Designing an antibody Fv against IscA

The target was the Fe-S cluster assembly iron-binding protein IscA from Clostridiaceae.

Target sequence: MEVKMDQTTYEYVKKKGGKISIDLMIPKGCCGGSMIPNIIFNHPPEKKMFKFHKLTYEDLEIYVDKVMDFRDNMVELKLKKKMLIKDIELPTLQLL

Starting Fv, numbered sequentially along each chain: VH: QVQLVQSGAEVKKPGASVKVSCKAFGYNFLIYKIHWVRQAPGQGLEWVGWIAPLSGNTRYAQKFQGRVTMTRDTSISTAYMELSRLRSDDTAVYYCARGRYSDDTFAESWGQGTMVTVSS VL: DIQMTQSPSSVSASVGDRVTIACQASQYISRALNWYQQRPGKAPQLLIYAASNLESGVPSRFSGSGSGTDFTLTINSLQPEDFATYYCQQGFTDPWTFGGGTKLEIK

In silico complex, binder last:
């Protein structure tokens, strides 16, 4: 599984501590199986660590939940800024 | 109730190919990987690989790389494993299995198995 | 690849006995160790996931323990239907690897 990001995204993750973990969550009050990405700028909790791929992009640590599916088995991270809001998007993530 | 139903037993000659099917019932086929595991007669269990049905992504054990192809048909909720250039030590029961939506580190549901016999 | 060493390869015990099966990983696998029961002519069935969690519908006489490299499956008060082969499996990394199995014979 490969990791891809542009320079702006790289610098943002590095500024946030150089670690990012990505898994899926069900929004509160939601039923029917809809899942959304959940992003934390740290490693996963120790008791859940085994459920994640540990990936490296330069000096960054990227943790991705093994259940997640990405186009071409390649994880792309993309920083998106809208006004005062900054989000990491996952353009290659496959979700229903 | 979750169910994985596999195609029937196959008898093949060395050098041939075999394609085993695994039809899923009772759950959303697209959101669970399908793992393939084989068991030679009187032997233990050996992982072959997995397919992610939504993307079609695959991963194969190194010993099968180049000889195995996993595919799926999402319209009929069916996964396939094709093994080529068969030899006698490929004789085994081939199982499909899936994990849990939140945890793909184990197999929660298993197909009934497909016996593939390779003999001259 | 992570090698899984399972012991004993077979065990003979009576109904009501307590049986312990060991599984050792060649390297650290956290709690990513699972146990399966396989009856003759049948597919494997999940008993224990993540070292110690009992799968739904599995009798409480089954229990699992361990973390890191050393793991144990325990069957308390053995029943006739527990006659089967038991496999451990690591899910920490691909490829999944299985122990060699333990054949449990009743009597």
């Amino acid at each position: 599984m490969e990791v891809k990001m542009d320079q702006t995204t790289y610098e943002y993750v590095k500024k946030k501590g150089g670690k990012i973990s990505i898994d899926l969550m069900i929004p509160k009050g939601c039923c029917g199986g809809s899942m959304i990405p959940n992003i934390i700028f740290n490693h996963p909790p120790e008791k859940k660590m085994f459920k994640f791929h540990k990936l490296t992009y330069e000096d960054l640590e990227i943790y991705v939940d093994k259940v997640m599916d990405f186009r071409d088995n390649m994880v792309e991270l993309k920083l998106k800024k809208k006004m005062l809001i900054k989000d990491i998007e996952l353009p290659t993530l496959q979700l229903l | 109730q979750v169910q994985l139903v596999q195609s029937g037993a196959e008898v093949k000659k060395p050098g041939a190919s075999v394609k085993v099917s695994c039809k899923a019932f009772g759950y959303n086929f697209l959101i669970y990987k399908i793992h393939w595991v084989r068991q030679a007669p009187g032997q233990g269990l050996e992982w072959v690989g997995w397919i992610a049905p939504l993307s079609g992504n695959t991963r194969y054990a190194q010993k099968f790389q180049g000889r195995v192809t996993m595919t799926r048909d999402t319209s009929i909720s069916t996964a396939y494993m094709e093994l080529s250039r068969l030899r006698s030590d490929d004789t085994a029961v081939y199982y499909c299995a899936r994990g849990r939506y939140s945890d793909d580190t184990f197999a929660e549901s298993w197909g009934q198995g497909t016996m593939v016999t390779v003999s001259s | 690849d992570i090698q899984m060493t399972q012991s004993p390869s077979s065990v003979s015990a009576s109904v009501g006995d307590r049986v312990t099966i060991a599984c050792q990983a060649s390297q650290y696998i956290s709690r990513a160790l699972n146990w399966y029961q396989q009856r003759p002519g049948k597919a494997p069935q999940l008993l224990i996931y993540a070292a110690s969690n009992l799968e739904s519908g599995v009798p409480s006489r089954f229990s699992g323990s361990g973390s890191g490299t050393d793991f144990t499956l325990t069957i308390n008060s053995l029943q006739p239907e527990d006659f089967a082969t038991y496999y451990c499996q690591q899910g920490f990394t691909d490829p999944w690897t299985f122990g060699g199995g333990t054949k449990l014979e009743i009597k």

All structures and binding outcomes here are computational predictions, and none has been measured.

The first mutant, VH D103N/T105N in CDR-H3, had far lower predicted affinity than the starting design. VH D103 had formed a salt bridge with target K51, and VH T105 had rested against target F50. With asparagine at both positions, the Fv could not be placed reliably on the target, and neither swap could be blamed individually. The starting design remained the current lead.

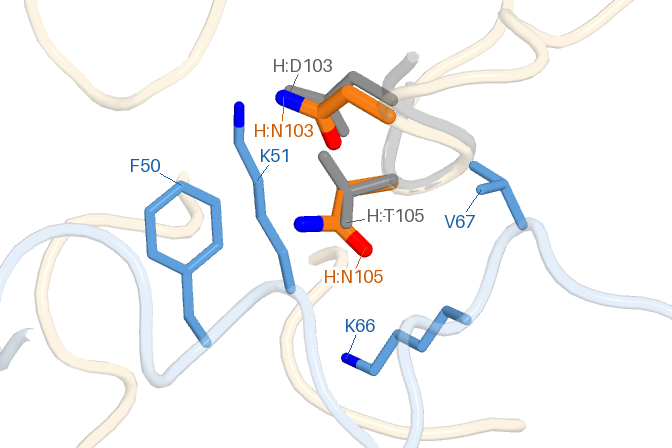
VH D103N/T105N overlaid on the earlier pose near target F50, K51, K66 and V67, with old side chains gray, new ones orange and target residues blue. Throughout, dashed lines are the polar contacts of just the one model drawn; the text goes by what most predictions agree on, which may be fewer bonds.

VL A32G, in CDR-L1, left predicted affinity about the same. The alanine had packed against target F50, whereas glycine, lacking the methyl group, only grazed it. Elsewhere, VH S102 gained a backbone hydrogen bond to target K51 while VH D103 lost its salt bridge, suggesting that the bridge was replaceable. The swap was not adopted.

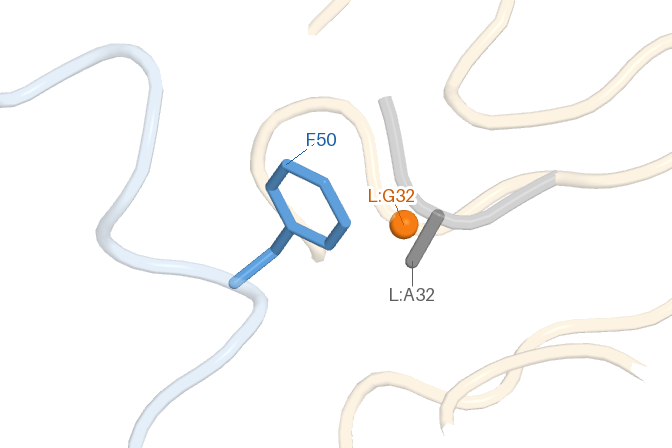
VL A32G beside target F50.

With VH N28G/S55K, spanning CDR-H1 and CDR-H2, predicted affinity decreased sharply. VH N28 had only brushed target L96, but VH S55 had hydrogen-bonded to target D69 through both backbone and side chain. No dependable pose emerged for the mutant. Lysine might seem a natural partner for aspartate, yet it may have been too long to replace serine here. The glycine could also have contributed by loosening its loop.

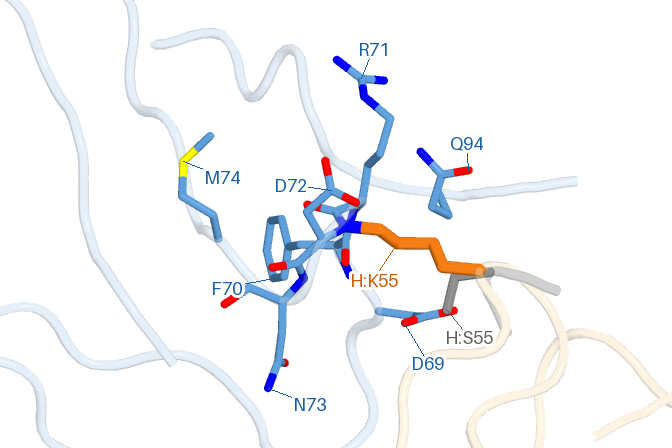
VH S55K overlaid on the earlier pose, with target D69 through M74 and Q94.

Pairing swaps in CDR-L1 and CDR-L3, VL A32G/F92M was computed to be favorable and became the current lead. Like the phenylalanine before it, VL M92 lay against target F50 and made a backbone hydrogen bond to target K66. Around it, VL Y28 gained a hydrogen bond to target E46 and VH T105 began packing against target K66, while VL G91 lost its backbone bond to that lysine. The VH S102 bond again replaced the VH D103 salt bridge. Since VL A32G alone had been neutral, the methionine probably supplied the gain, at least alongside the glycine, perhaps because a flexible side chain let the loops settle around target F50.

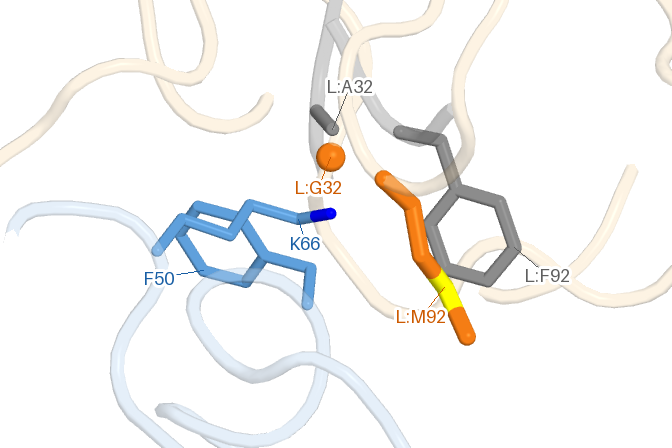
VL A32G/F92M with target F50 and K66.

Predicted affinity increased with VH W50Q in CDR-H2, and this swap joined the current lead. The tryptophan had made only marginal contact with target N73, and the glutamine had no consistent target contact at all. Nearby, however, VH K33 gained a hydrogen bond to the backbone of target M68. The benefit may have been indirect, with removal of a bulky ring giving that lysine room to reach the target.

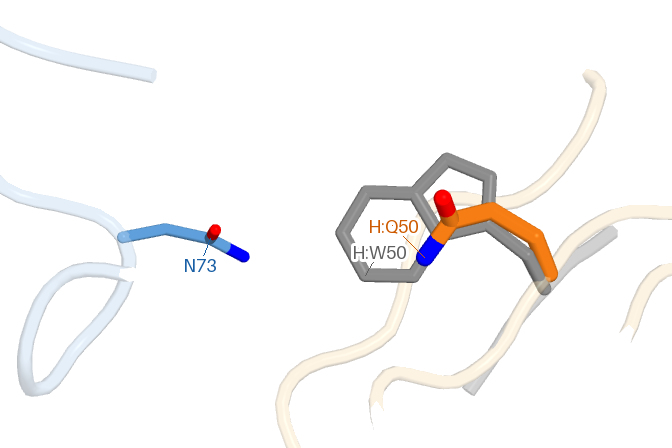
VH W50Q shown with target N73.

VH D104I, in CDR-H3, was computed to be strongly unfavorable. The aspartate had scarcely reached target V67, while isoleucine packed against both K66 and V67 of the target. But VH K33 lost its hydrogen bonds to the backbone of target K66 and M68, bonding to that of V67 instead. The added packing apparently could not make up for disturbing the lysine.

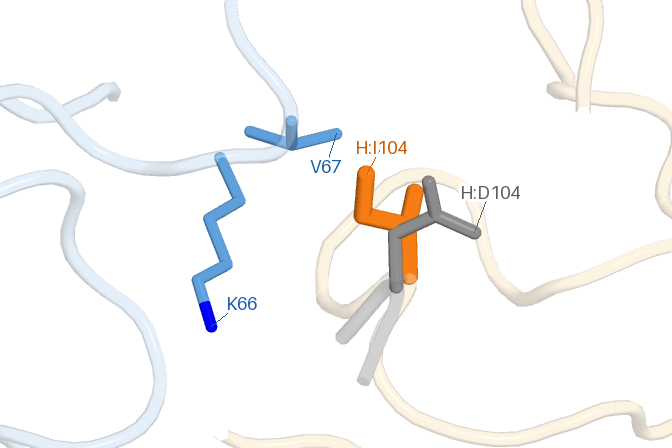
VH D104I next to target K66 and V67.

For VH N57D/Y101F, in CDR-H2 and CDR-H3, predicted affinity was much lower. VH N57 had hydrogen-bonded to target D69 and the backbone of F70 while resting against N73. Aspartate bonded instead to the backbone of target D72 and N73, and brought a negative charge close to target D69 and D72. VH F101 preserved the tyrosine's packing against target M35. Charge repulsion was therefore a plausible cause, although the swaps were not tested separately.

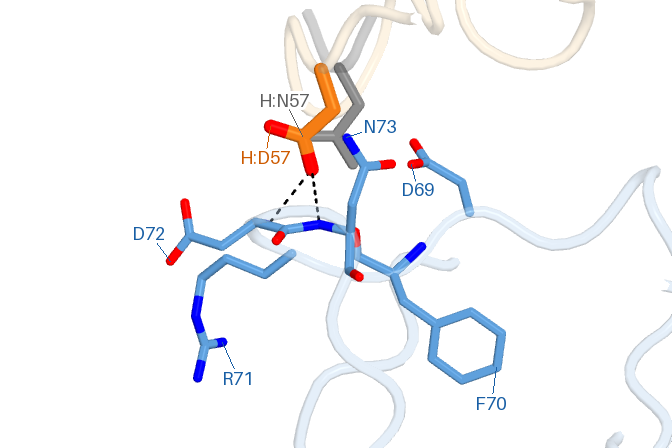
VH N57D beside the target segment from D69 to N73.

On its own, VH N57V caused a large decrease in predicted affinity. Valine carries no charge, but its branched hydrocarbon side chain cannot reproduce the amide's hydrogen bonds to target D69 and F70. Their loss was a likely explanation, though the modelled complex was too uncertain to show new contacts.

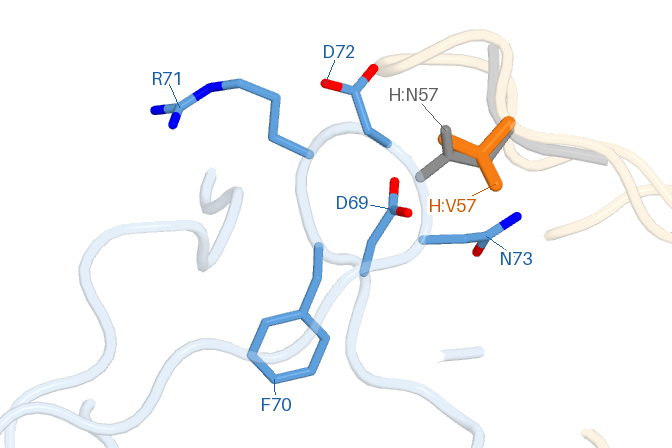
VH N57V overlaid on the earlier pose beside target D69 through N73.

The CDR-H3 swap VH Y101M was computed to be roughly neutral and was not kept. Methionine leaned on target M35 just as tyrosine had. This contact seemed to call for nonpolar surface, with no particular need for a ring or a hydroxyl.

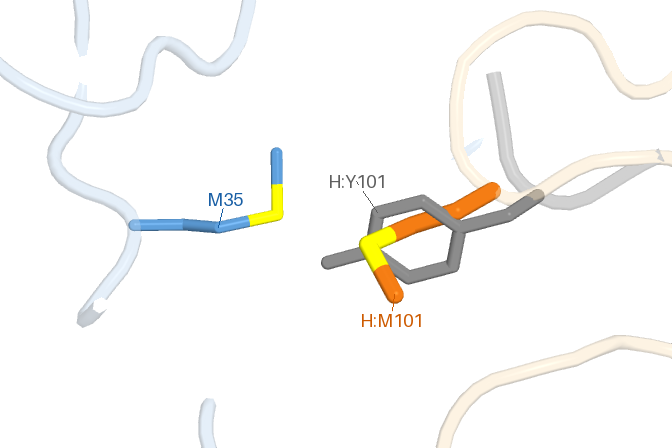
VH Y101M with target M35.

Next came VH I31T/R100V, in CDR-H1 and CDR-H3, and predicted affinity was far lower. VH I31 had packed against target L96, while VH R100 had only skimmed target V67. The mutant gave no trustworthy pose. A smaller, more polar threonine may have weakened the hydrophobic contact, or the arginine may have helped shape CDR-H3, and the paired swaps left the question open.

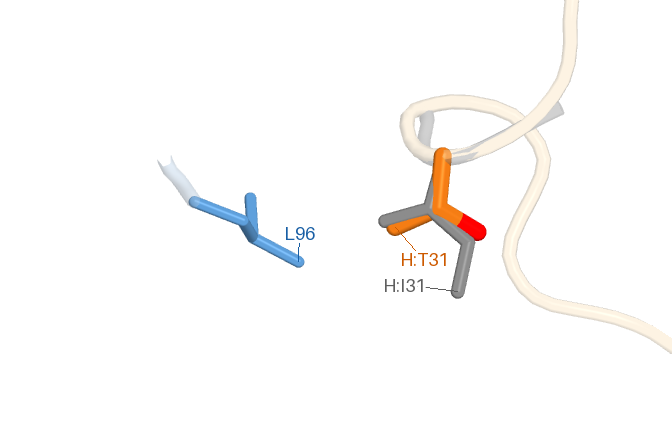
VH I31T overlaid on the earlier pose near target L96.

Predicted affinity decreased steeply with VH K33W in CDR-H1. The lysine had donated hydrogen bonds to the backbone of target K66 and M68, a job suited to an amino group on a slender, flexible chain. A broad, rigid tryptophan probably could not do the same in that space, and no convincing binding arrangement was found.

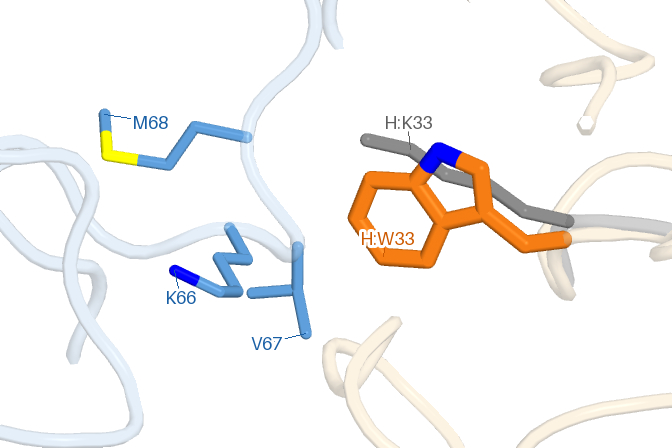
VH K33W overlaid on the earlier pose with target K66, V67 and M68.

Back in CDR-H2, VH N57W was computed to be highly unfavorable. Tryptophan did find a place against target D72 and N73, but the asparagine's hydrogen bonds to target D69 and F70 were gone. A larger surface appeared to be a poor substitute for polar contacts on this acidic loop.

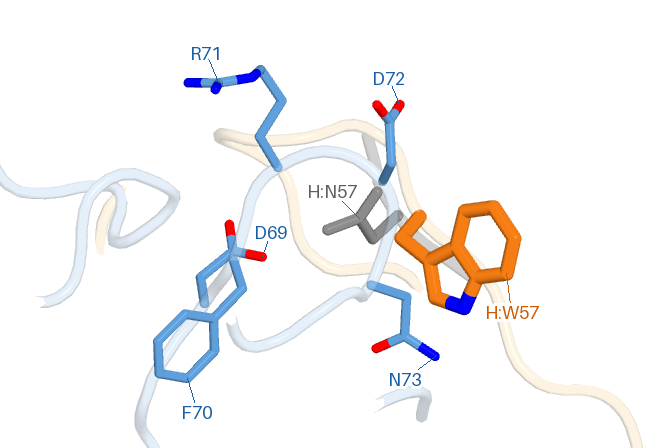
VH N57W alongside target D69 through N73.

VH N57L gave much lower predicted affinity as well. Leucine is close to asparagine in size and shape, so the result pointed to the missing amide more than to bulk. That remained an inference, because the mutant's position on the target was unresolved.

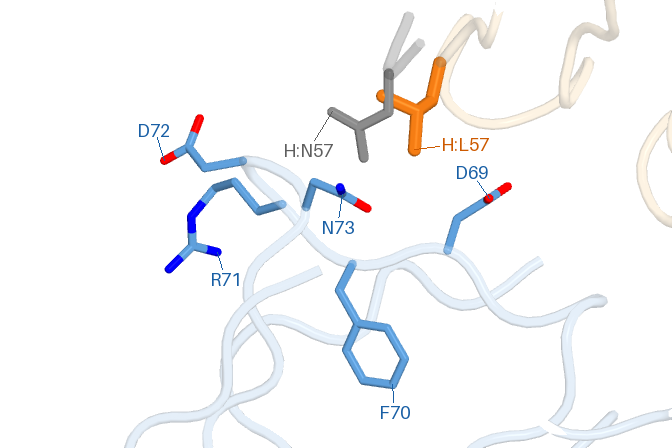
VH N57L overlaid on the earlier pose near target D69 through N73.

Combining VH Y101V in CDR-H3 with VL G91N in CDR-L3 left predicted affinity essentially unchanged. Valine maintained the packing against target M35, and VL N91 made a backbone hydrogen bond to target K66, which the glycine had only brushed. VH D103 regained its salt bridge to target K51 as VH T105 took over the packing there, but VH S55 lost its backbone bond to target D69. Gains and losses may have cancelled, and neither swap was carried forward.

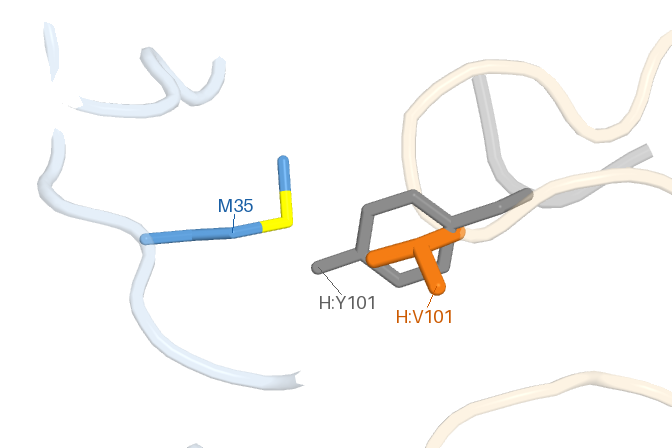
VH Y101V beside target M35.

The mutant VH N57Y/R59K, with both swaps in CDR-H2, was computed to be very unfavorable. VH R59 had hardly touched target H53, whereas VH N57 had been hydrogen-bonded to the target loop. The new contacts could not be modelled with confidence. The result fit the other replacements of that asparagine, although an effect of the lysine could not be excluded.

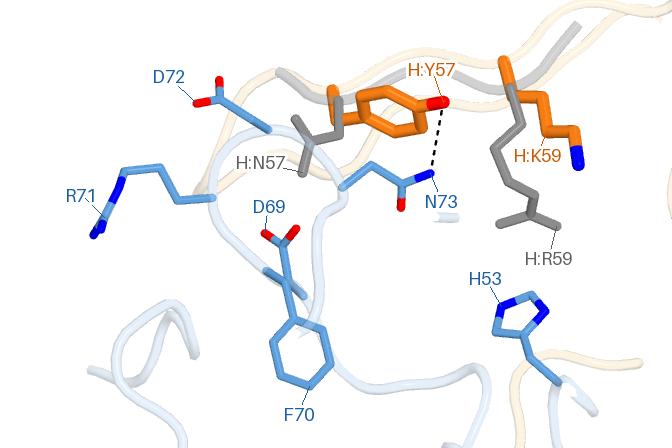
VH N57Y/R59K with target H53 and D69 through N73.

With VL R31Y in CDR-L1, predicted affinity was higher, and the mutant became the current lead. Arginine and tyrosine both packed against target K47 and F50, so the contacts alone did not explain the gain. Possibly it helped to remove a positive charge beside a lysine-rich helix while offering a flat ring to the phenylalanine.

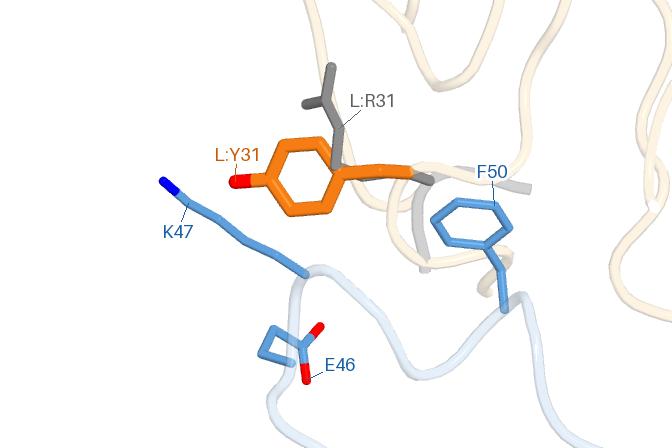
VL R31Y near target E46, K47 and F50.

Predicted affinity decreased with VL G91D in CDR-L3, and the swap was dropped. In the current lead, the glycine once more had a backbone hydrogen bond to target K66, and aspartate retained it without forming a salt bridge there. Target K51 gained a salt bridge from VH D103 and packing from VH T105. However, VH S55 lost its backbone bond to target D69, and VH K33 and VH Y101 lost their packing against target V67 and I26, respectively. The charged side chain may have shifted how the whole Fv sat.

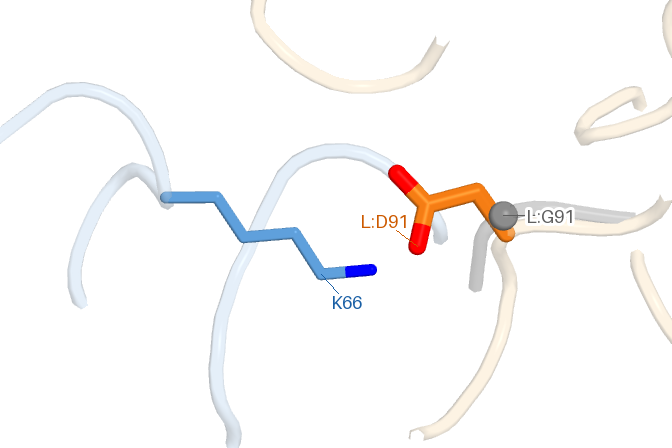
VL G91D with target K66.

The best design overall carried VH W50Q and VL R31Y/A32G/F92M. Its predicted affinity was far higher than that of the starting design, and its interface was modelled with confidence.

Final Fv: VH: QVQLVQSGAEVKKPGASVKVSCKAFGYNFLIYKIHWVRQAPGQGLEWVGQIAPLSGNTRYAQKFQGRVTMTRDTSISTAYMELSRLRSDDTAVYYCARGRYSDDTFAESWGQGTMVTVSS VL: DIQMTQSPSSVSASVGDRVTIACQASQYISYGLNWYQQRPGKAPQLLIYAASNLESGVPSRFSGSGSGTDFTLTINSLQPEDFATYYCQQGMTDPWTFGGGTKLEIK

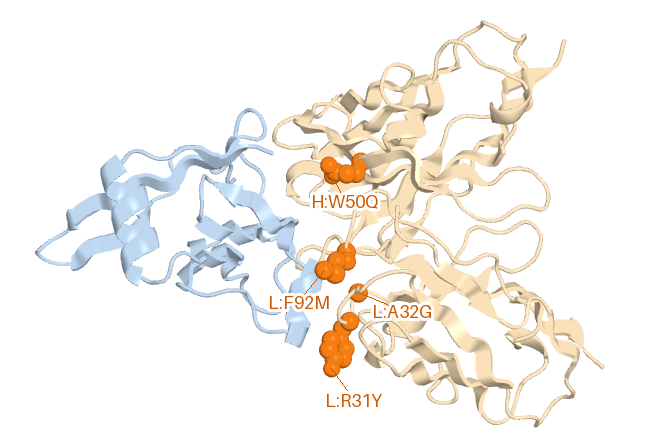
The whole final complex, with the target pale blue, the binder pale orange and side chains that differ from the start as orange spheres.

For this target, the predictions favored precise hydrogen bonding along the loop from K66 to N73. That meant lysine at VH 33 to reach the backbone of target K66 and M68, serine at VH 55 for target D69, and asparagine at VH 57 for target D69 and F70. The asparagine had the strongest support, since every mutant that replaced it had far lower predicted affinity. Beside this network, glutamine was preferred to tryptophan at VH 50.

Around those polar contacts, the predictions favored uncharged packing. Target F50 was surrounded by VH T105 and VL S30, Y31, A50 and M92, with tyrosine preferred at VL 31 and flexible methionine at VL 92, the latter tested alongside glycine at VL 32. VL Y28 and S30 hydrogen-bonded to target E46, and the backbone of VL G91 and M92 held target K66. Hydrophobic VH L30, I31 and L54 covered the target's tail from Q94 to L96, while VH 101 accepted aromatic or aliphatic side chains against target M35.

The predictions argued against hydrophobic or acidic residues at VH 57, a bulky ring at VH 33, isoleucine at VH 104 and aspartate at VL 91. Above all, they favored refining the packing around target F50 while preserving the hydrogen bonds made by VH K33, S55 and N57.